Reading an antibody interface on a DUF2247 family protein, round by round

The surface this binder covers is a mixed patch on a DUF2247 family protein from Pseudomonas citronellolis, built from helices and the loops beside them. The binder is an antibody Fv, a heavy and a light variable domain. The structures here are computed, and so is every verdict on binding: no laboratory affinity measurement backs any of them.

Target sequence: MVLDGGFCFSEAPWLGWGDIAYGLEHGFLSPVGVVEYAVEGLSAESPVEEYELACMTGDDASDVRECVGRLAASSAQDIEEAKKSWIFLIFLWVFNNKNKYRDPLGVLRSCMRILIIQSLLLL
Starting binder: VH: QVQLQESGAEVMKPGASVKISCKATGYPIIDKNMEWMKQRPGGGLEYIGEILPKKSLIYYNEKFKGKATFTADTSSNTAYMQLSSLTSEDSAVYYCARWSKKDGYWGQGTTLTVSS VL: DIELTQSPATLSVTPGDSVSLSCRASQSADIHLHWYQQKSHEPPRLLIKYVSTLQSGIPSRFSGSGSGTDFTLSINSVETEDFGMYFCGQRVRIEITFGGGTKLEIK

Residues are counted sequentially along each chain shown, not by an antibody numbering scheme. H: marks the binder's heavy chain and L: its light chain; target residues are always called target residues.

The patch is rich in acid: target Glu40, Glu45, Glu49, Glu52, Asp60, Asp63 and Glu66. Between the acids lie less polar residues, including target Val39, Leu42, Val48, Tyr51, Cys55 and Met56. Target Arg70 is the one basic residue. In the starting model, H:Lys102 forms a salt bridge with target Asp63, H:Lys55 reaches target Val39 and Glu40, H:Trp99 rests against target Glu52, and the light chain covers the stretch from target Glu45 to Tyr51. Each round makes two changes to the current lead, and a reader can guess the result before reading the answer.

1. Could I trouble you to assess whether H:K102Q with L:I31V turns this binder into a better or a worse one?
Prediction: neither; it stays comparable, and the starting design remains the current lead. H:Lys102, in the third heavy-chain loop (CDR-H3), gives up its salt bridge with target Asp63, and H:Gln102 finds no lasting contact. L:Ile31, in CDR-L1, only grazes target Arg70, and L:Val31 does not keep even that. The likely reading is that this one salt bridge adds little in this setting.

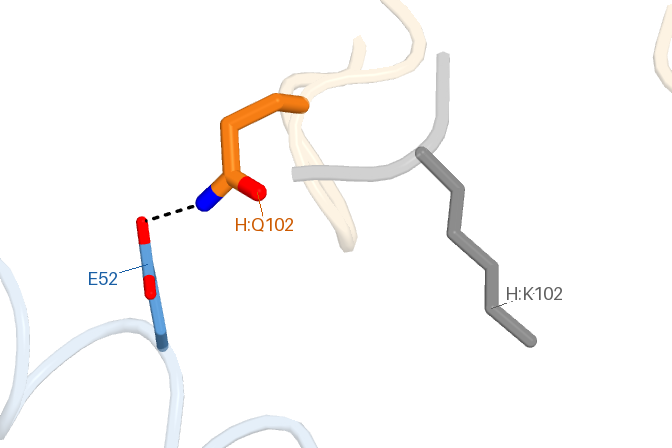
Close-up of H:K102Q with target Glu52 drawn, the old binder laid onto the new pose; the old side chain is gray, the new one orange and the target blue. Each close-up shows one of several predicted models, with close polar atoms joined by dashes; the description keeps to bonds found in a majority of the models.

2. What happens to binding when H:D31L and H:K102Y are made together?
Prediction: it likely goes down, so the starting design stays in the lead. H:Asp31, in CDR-H1, lightly touches target Cys55 and Thr57, while H:Lys102 holds its salt bridge with target Asp63. The variant's placement is too uncertain to say what H:Leu31 and H:Tyr102 do. Losing the lysine's charge is unlikely to be the whole story, since glutamine at 102 was tolerated; the pair cannot be separated further.

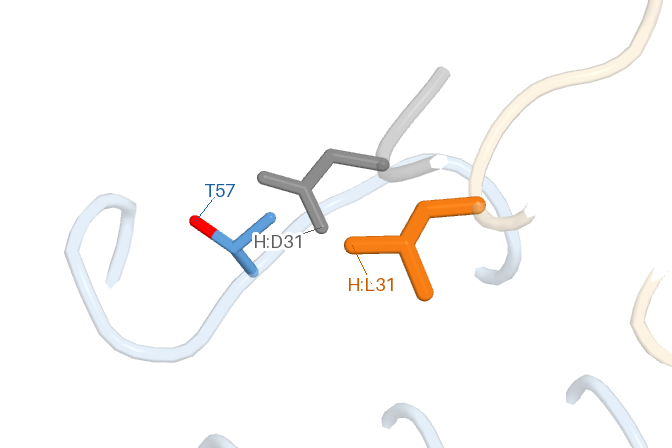
Close-up of H:D31L with target Thr57 drawn.

3. Please excuse the basic question, but what do H:K54R and H:K101I do to affinity for the target?
Prediction: they leave it alone, and the lead does not change. H:Lys54, in CDR-H2, makes only slight contact with target Val35 and Met56, and H:Arg54 settles on nothing. H:Lys101, in CDR-H3, sits near target Arg70, positive beside positive. H:Ile101 removes that clash of charge but makes no steady contact of its own, although neighboring H:Trp99 now also meets target Cys55. Relieving the repulsion may simply not be enough without a new contact at 101.

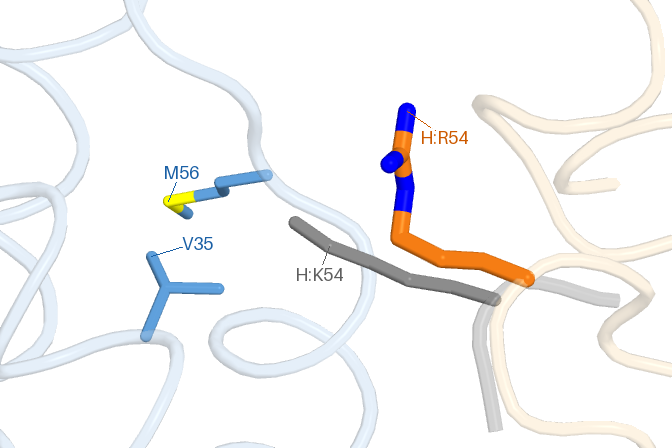
Close-up of H:K54R with target Val35 and Met56 drawn.

4. Suppose the variant with H:K55T and L:V92L were built: would it beat the current lead at binding the target?
Prediction: probably not; it would fall far short, and the lead stays put. H:Lys55, in CDR-H2, packs against target Val39 and its side chain hydrogen-bonds to the backbone of target Glu40. L:Val92, in CDR-L3, shares a backbone-to-backbone hydrogen bond with target Val48. No trustworthy pose shows what replaces these. Threonine is shorter and uncharged, so it may not reach as lysine does, but the leucine could share the blame.

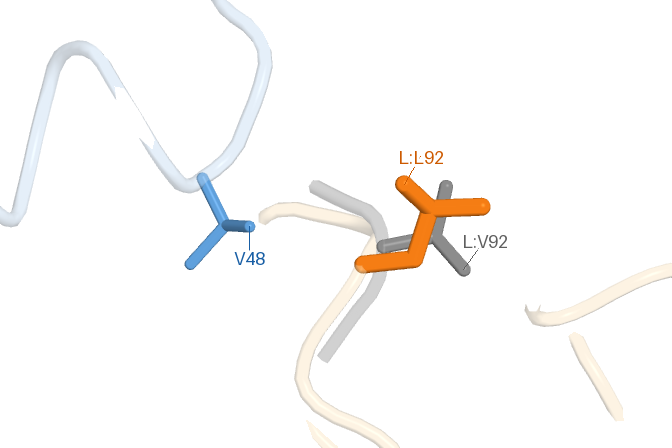
Close-up of L:V92L with target Val48 drawn, the variant laid onto the earlier design's pose.

5. If you tried L:V92L alongside L:R93G, what outcome for binding would you anticipate?
Prediction: a decline, leaving the starting design in front. Both positions lie in CDR-L3. L:Val92 has its backbone link to target Val48, and the side chain of L:Arg93 hydrogen-bonds to the backbone of target Glu45. Glycine has no side chain to make that second bond, which probably hurts. L:V92L now appears in two losing pairs, yet neither pair isolates it, and the new pose is unclear.

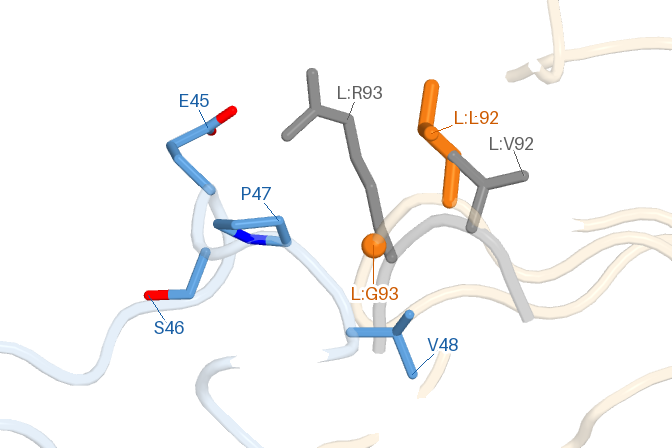
Close-up of L:V92L and L:R93G with target Glu45, Ser46, Pro47 and Val48 drawn.

6. Is this a worse binder after H:K101F and L:Y50D than the current lead is?
Prediction: no, it binds better, and both changes carry forward into a new lead. H:Lys101 had stood near target Arg70 with like charge; H:Phe101 instead packs on target Val48 and Glu52, and H:Trp99 gains target Cys55. On the light chain, L:Tyr50 in CDR-L2 loses its hydrogen bond to target Glu52, and L:Asp50 makes no steady contact. The large aromatic ring at 101 plausibly helps by filling space that isoleucine left unused, though the pair was judged as one.

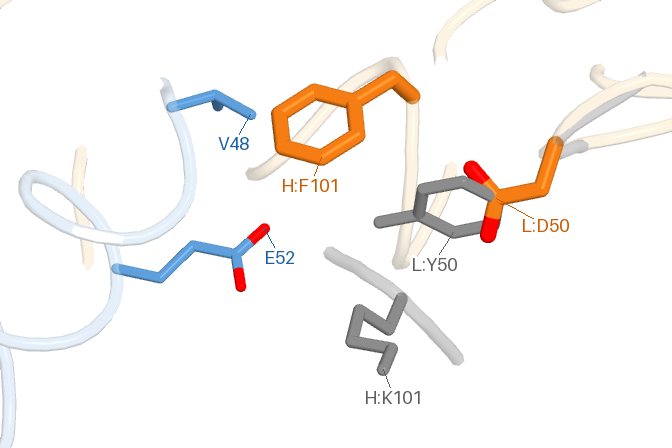
Close-up of H:K101F and L:Y50D with target Val48 and Glu52 drawn, the old binder laid onto the new pose.

7. Would you judge that H:L57R plus L:R91I makes this a better or a worse binder?
Prediction: a much worse binder; the round 6 design keeps the lead. H:Leu57, in CDR-H2, lightly touches target Val39 and Leu42, two greasy residues. L:Arg91, in CDR-L3, packs on target Val48. The new side chains cannot be placed with confidence. A charged arginine is a poor match for the greasy spot beside H:57, which may explain part of the loss; the share due to L:R91I is unknown.

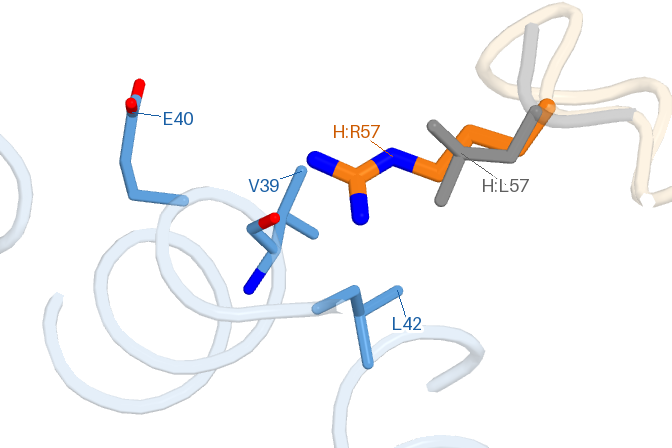
Close-up of H:L57R with target Val39, Glu40 and Leu42 drawn, the variant laid onto the earlier design's pose.

8. What happens to binding in the variant carrying H:G104D and L:V92D?
Prediction: it likely goes up, and both changes join the lead. H:104, in CDR-H3, has no steady target contact as glycine or as aspartate. L:Asp92 keeps the backbone-to-backbone bond with target Val48 that L:Val92 had. The visible gains are elsewhere: H:Asp31 packs on target Thr57, and H:Lys32 forms a salt bridge with target Asp60 and bonds to the backbone of target Cys55. Against that, H:Trp99 loses target Cys55, H:Phe101 loses target Val48 and L:Ile94 loses target Ala44. The new opposite-charge pairing may help, but how the two changes bring it about is not evident.

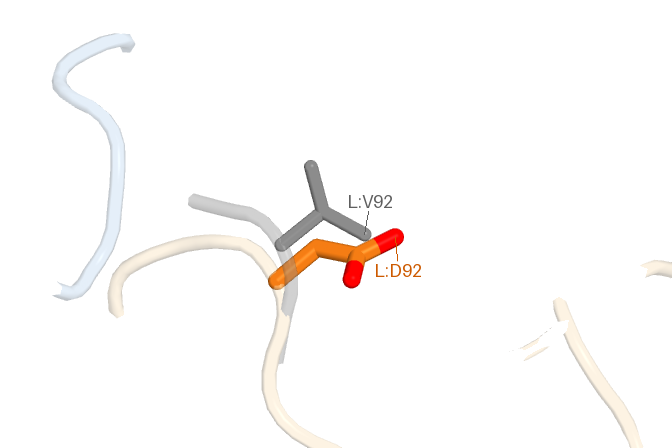
Close-up of L:V92D, with no target residue close enough to be drawn.

9. A simple question, if I may: what do H:N33M and H:K55I do to affinity for the target?
Prediction: they reduce it sharply, so the round 8 design still leads. H:Asn33, in CDR-H1, packs on target Cys55; H:Met33 keeps that and adds target Tyr51. H:Lys55 packs on target Val39 and hydrogen-bonds to the backbone of target Val39 and Glu40. H:Ile55 still packs on target Val39, and adds Leu42, but its side chain cannot hydrogen-bond. That lost polarity is a likely cause, and threonine at 55 also sat in a losing pair. Contacts from H:Lys54 to target Val39 and from H:Phe101 to target Cys67 vanish too.

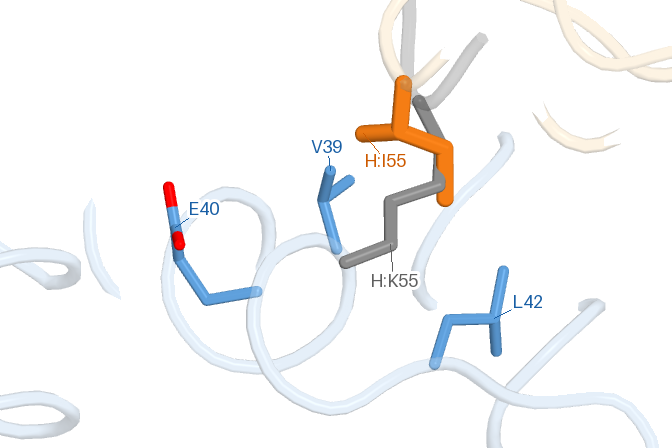
Close-up of H:K55I with target Val39, Glu40 and Leu42 drawn.

10. Were the variant with H:K54I and L:K49H built, would it outdo the current lead?
Prediction: probably not; it would fall short, and the lead is unchanged. In this lead H:Lys54 does more than at the start: it packs on target Val39 and its side chain bonds to the backbone of target Ala54 and Met56. H:Ile54 holds none of this. L:Lys49, a framework residue, gives up a salt bridge with target Glu52, along with its unfavorable closeness to target Arg70, and L:His49 finds no steady partner. H:Lys32 also drops its salt bridge with target Asp60. Two lysines lost before an acidic surface would be expected to cost binding, despite a few new contacts from H:Leu57 and H:Phe101.

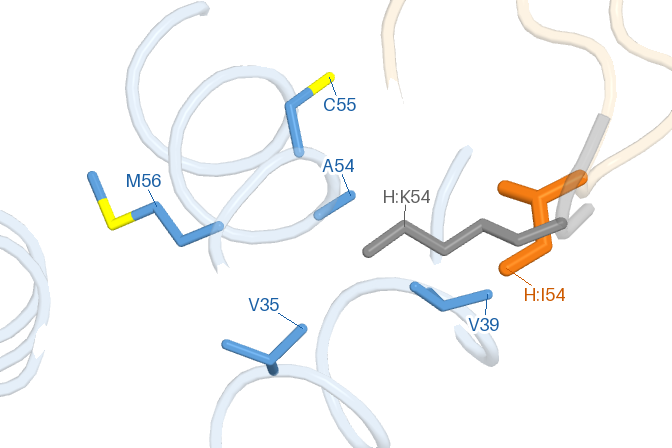
Close-up of H:K54I with target Val35, Val39, Ala54, Cys55 and Met56 drawn.

11. With H:L52F and H:K54G in the binder, what outcome would you anticipate?
Prediction: a steep decline, and the round 8 design holds its place. Both residues are in CDR-H2. H:Leu52 packs on target Cys55, and H:Lys54 has the contacts just described with target Val39, Ala54 and Met56. Glycine lacks a side chain to make them, a probable part of the loss. Whether the bulkier phenylalanine at 52 also hurts cannot be told, because the new pose is not dependable.

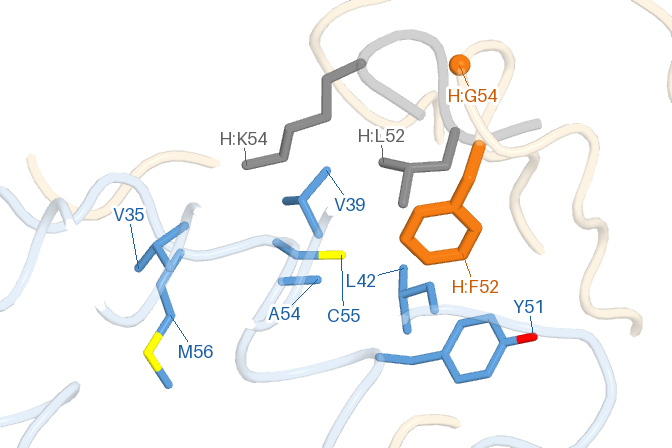
Close-up of H:L52F and H:K54G with target Val35, Val39, Leu42, Tyr51, Ala54, Cys55 and Met56 drawn.

12. Does the binder become worse than the current lead after H:W99K and L:D92W?
Prediction: yes, it binds far worse, so neither change is kept. H:Trp99, in CDR-H3, packs on target Val48 and Tyr51, while H:Lys99 has no steady contact. L:Trp92 retains the backbone-to-backbone bond with target Val48, so that bond's loss is not the explanation. H:Leu57 also leaves target Tyr51, and H:Phe101 leaves target Arg70. Swapping a broad aromatic side chain for a charged one is the likelier source of trouble, though the bulk of L:Trp92 may contribute.

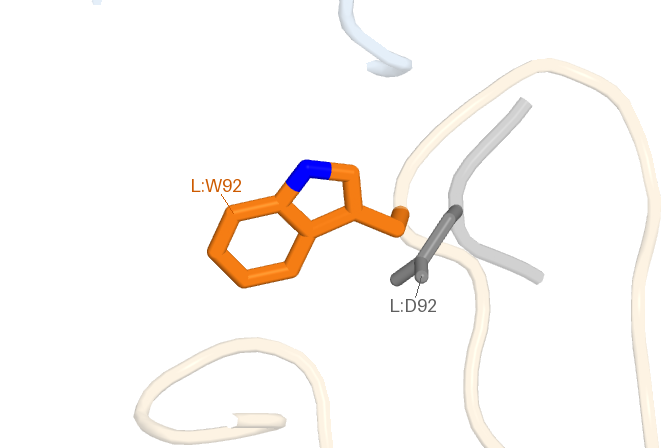
Close-up of L:D92W, with no target residue close enough to be drawn.

13. How would you rate H:P53L together with H:S56G: a better or a worse binder?
Prediction: a better binder, and both changes enter the lead. H:53 and H:56 lie in CDR-H2, and neither the old nor the new residue at either place keeps a steady target contact. The one listed difference is that L:Lys49 no longer sits close to the like-charged target Arg70. The contacts do not really explain the gain.

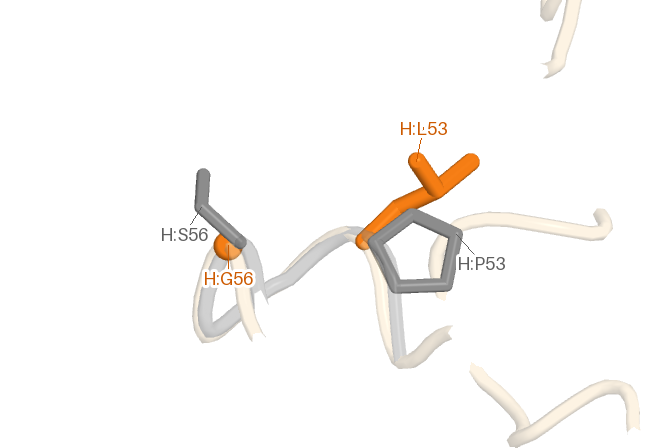
Close-up of H:P53L and H:S56G, with no target residue close enough to be drawn.

14. What becomes of binding in the H:F101D, L:R93K variant?
Prediction: it likely goes down, and by a wide margin; the round 13 design remains the lead. H:Phe101 now packs on target Glu52, Met56, Asp63, Glu66, Cys67 and Arg70. L:Arg93 packs on target Glu45 and bonds to its backbone. The variant has no reliable pose. Aspartate is small and negative, and three of the residues around H:101 are acids, so repulsion is a reasonable suspicion. L:Lys93 keeps the positive charge, but its effect is not isolated.

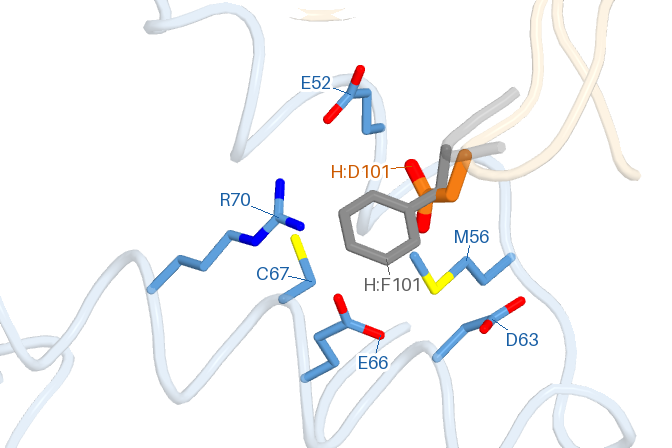
Close-up of H:F101D with target Glu52, Met56, Asp63, Glu66, Cys67 and Arg70 drawn, the variant laid onto the earlier design's pose.

15. Forgive another basic question, but what do H:F101I and L:I94W do to affinity for the target?
Prediction: they reduce it greatly, and the lead stands. H:Phe101 has the same six target neighbors as before, and L:Ile94, in CDR-L3, packs on target Ala44 and Tyr51. Where the new side chains end up is uncertain. Isoleucine is greasy but smaller than phenylalanine and not aromatic, so it may cover less; the larger L:Trp94 could equally be at fault.

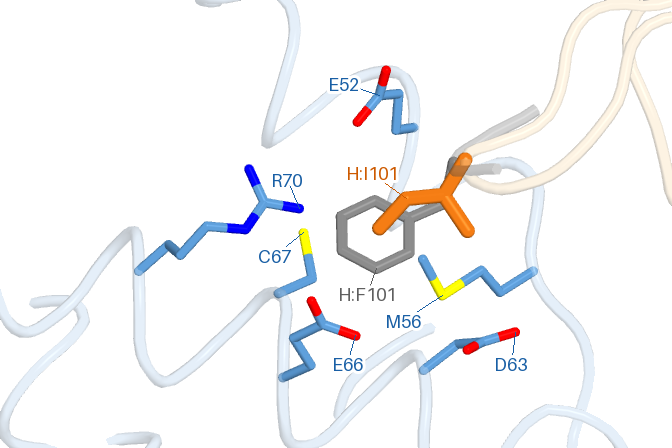
Close-up of H:F101I with target Glu52, Met56, Asp63, Glu66, Cys67 and Arg70 drawn.

16. Imagine the variant with H:L57I and H:F101L were made: would it beat the current lead?
Prediction: probably not; it would fall far behind, and the round 13 design is still ahead. H:Ile57 keeps target Tyr51 and adds Leu42 and Ser43, so contact at that position does not shrink. H:Leu101, however, touches only target Met56 and Asp63, where phenylalanine met six residues. The smaller, non-aromatic side chain at 101 is the likelier weak point, though the two changes were made together.

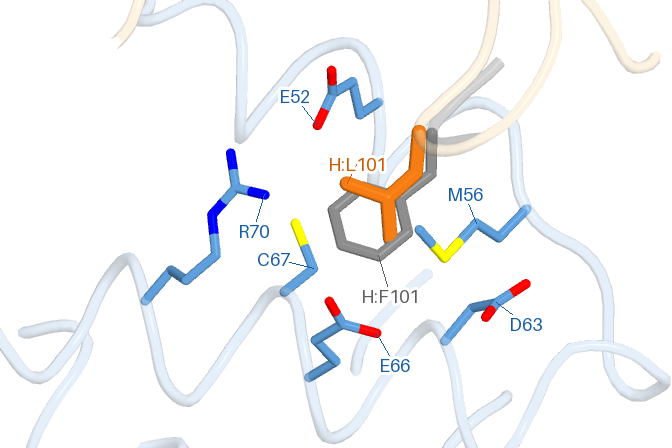
Close-up of H:F101L with target Glu52, Met56, Asp63, Glu66, Cys67 and Arg70 drawn.

The best design overall is therefore the one from round 13, carrying H:K101F, L:Y50D, H:G104D, L:V92D, H:P53L and H:S56G. It is predicted to bind far better than the starting design, with moderate confidence in its modelled interface.

Final binder: VH: QVQLQESGAEVMKPGASVKISCKATGYPIIDKNMEWMKQRPGGGLEYIGEILLKKGLIYYNEKFKGKATFTADTSSNTAYMQLSSLTSEDSAVYYCARWSFKDDYWGQGTTLTVSS VL: DIELTQSPATLSVTPGDSVSLSCRASQSADIHLHWYQQKSHEPPRLLIKDVSTLQSGIPSRFSGSGSGTDFTLSINSVETEDFGMYFCGQRDRIEITFGGGTKLEIK

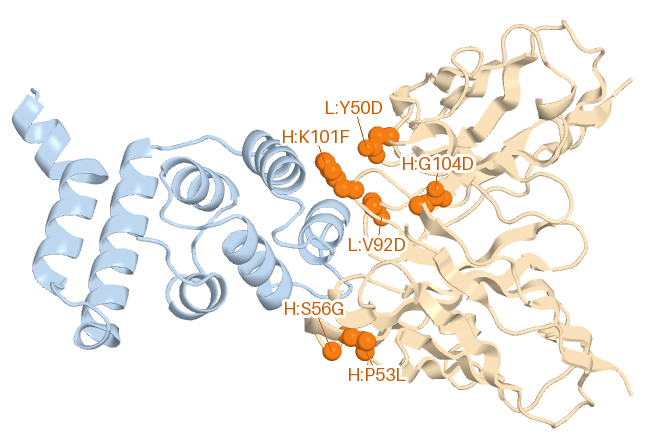
The whole final complex, target pale blue and binder pale orange, with the side chains that differ from the start shown as orange spheres.

What does this target want from a binder? The predictions favor a large aromatic side chain at H:101, where phenylalanine spans target Glu52 to Arg70; aspartate, isoleucine and leucine each sat in a pair that fell far behind it. They also favor keeping tryptophan at H:99, against target Val48, Tyr51 and Glu52.

Around these, the acidic patch seems to suit lysines that also reach backbone: H:Lys32, H:Lys54 and H:Lys55, with L:Lys49 facing target Glu52. Threonine and isoleucine at H:55 both came with large losses. H:54 matters less in the starting model, where arginine was tolerated, than in the later lead, where isoleucine and glycine came with losses. H:Lys102 pairs with target Asp63 and Glu66 in the final model, yet glutamine there cost nothing early on, so its weight is uncertain.

At the greasy edge, the predictions favor leucine at H:57 and caution about arginine there. On the light chain, keeping L:Arg91 and L:Arg93 looks prudent, while L:92 accepts aspartate, with its backbone bond to target Val48 intact. What to avoid is negative charge at H:101, short or greasy replacements for the contacting lysines, and loss of aromatic bulk in CDR-H3. Since every round changed two residues, these are leanings rather than rules, and the gain from H:P53L and H:S56G is a reminder that contacts alone do not account for everything.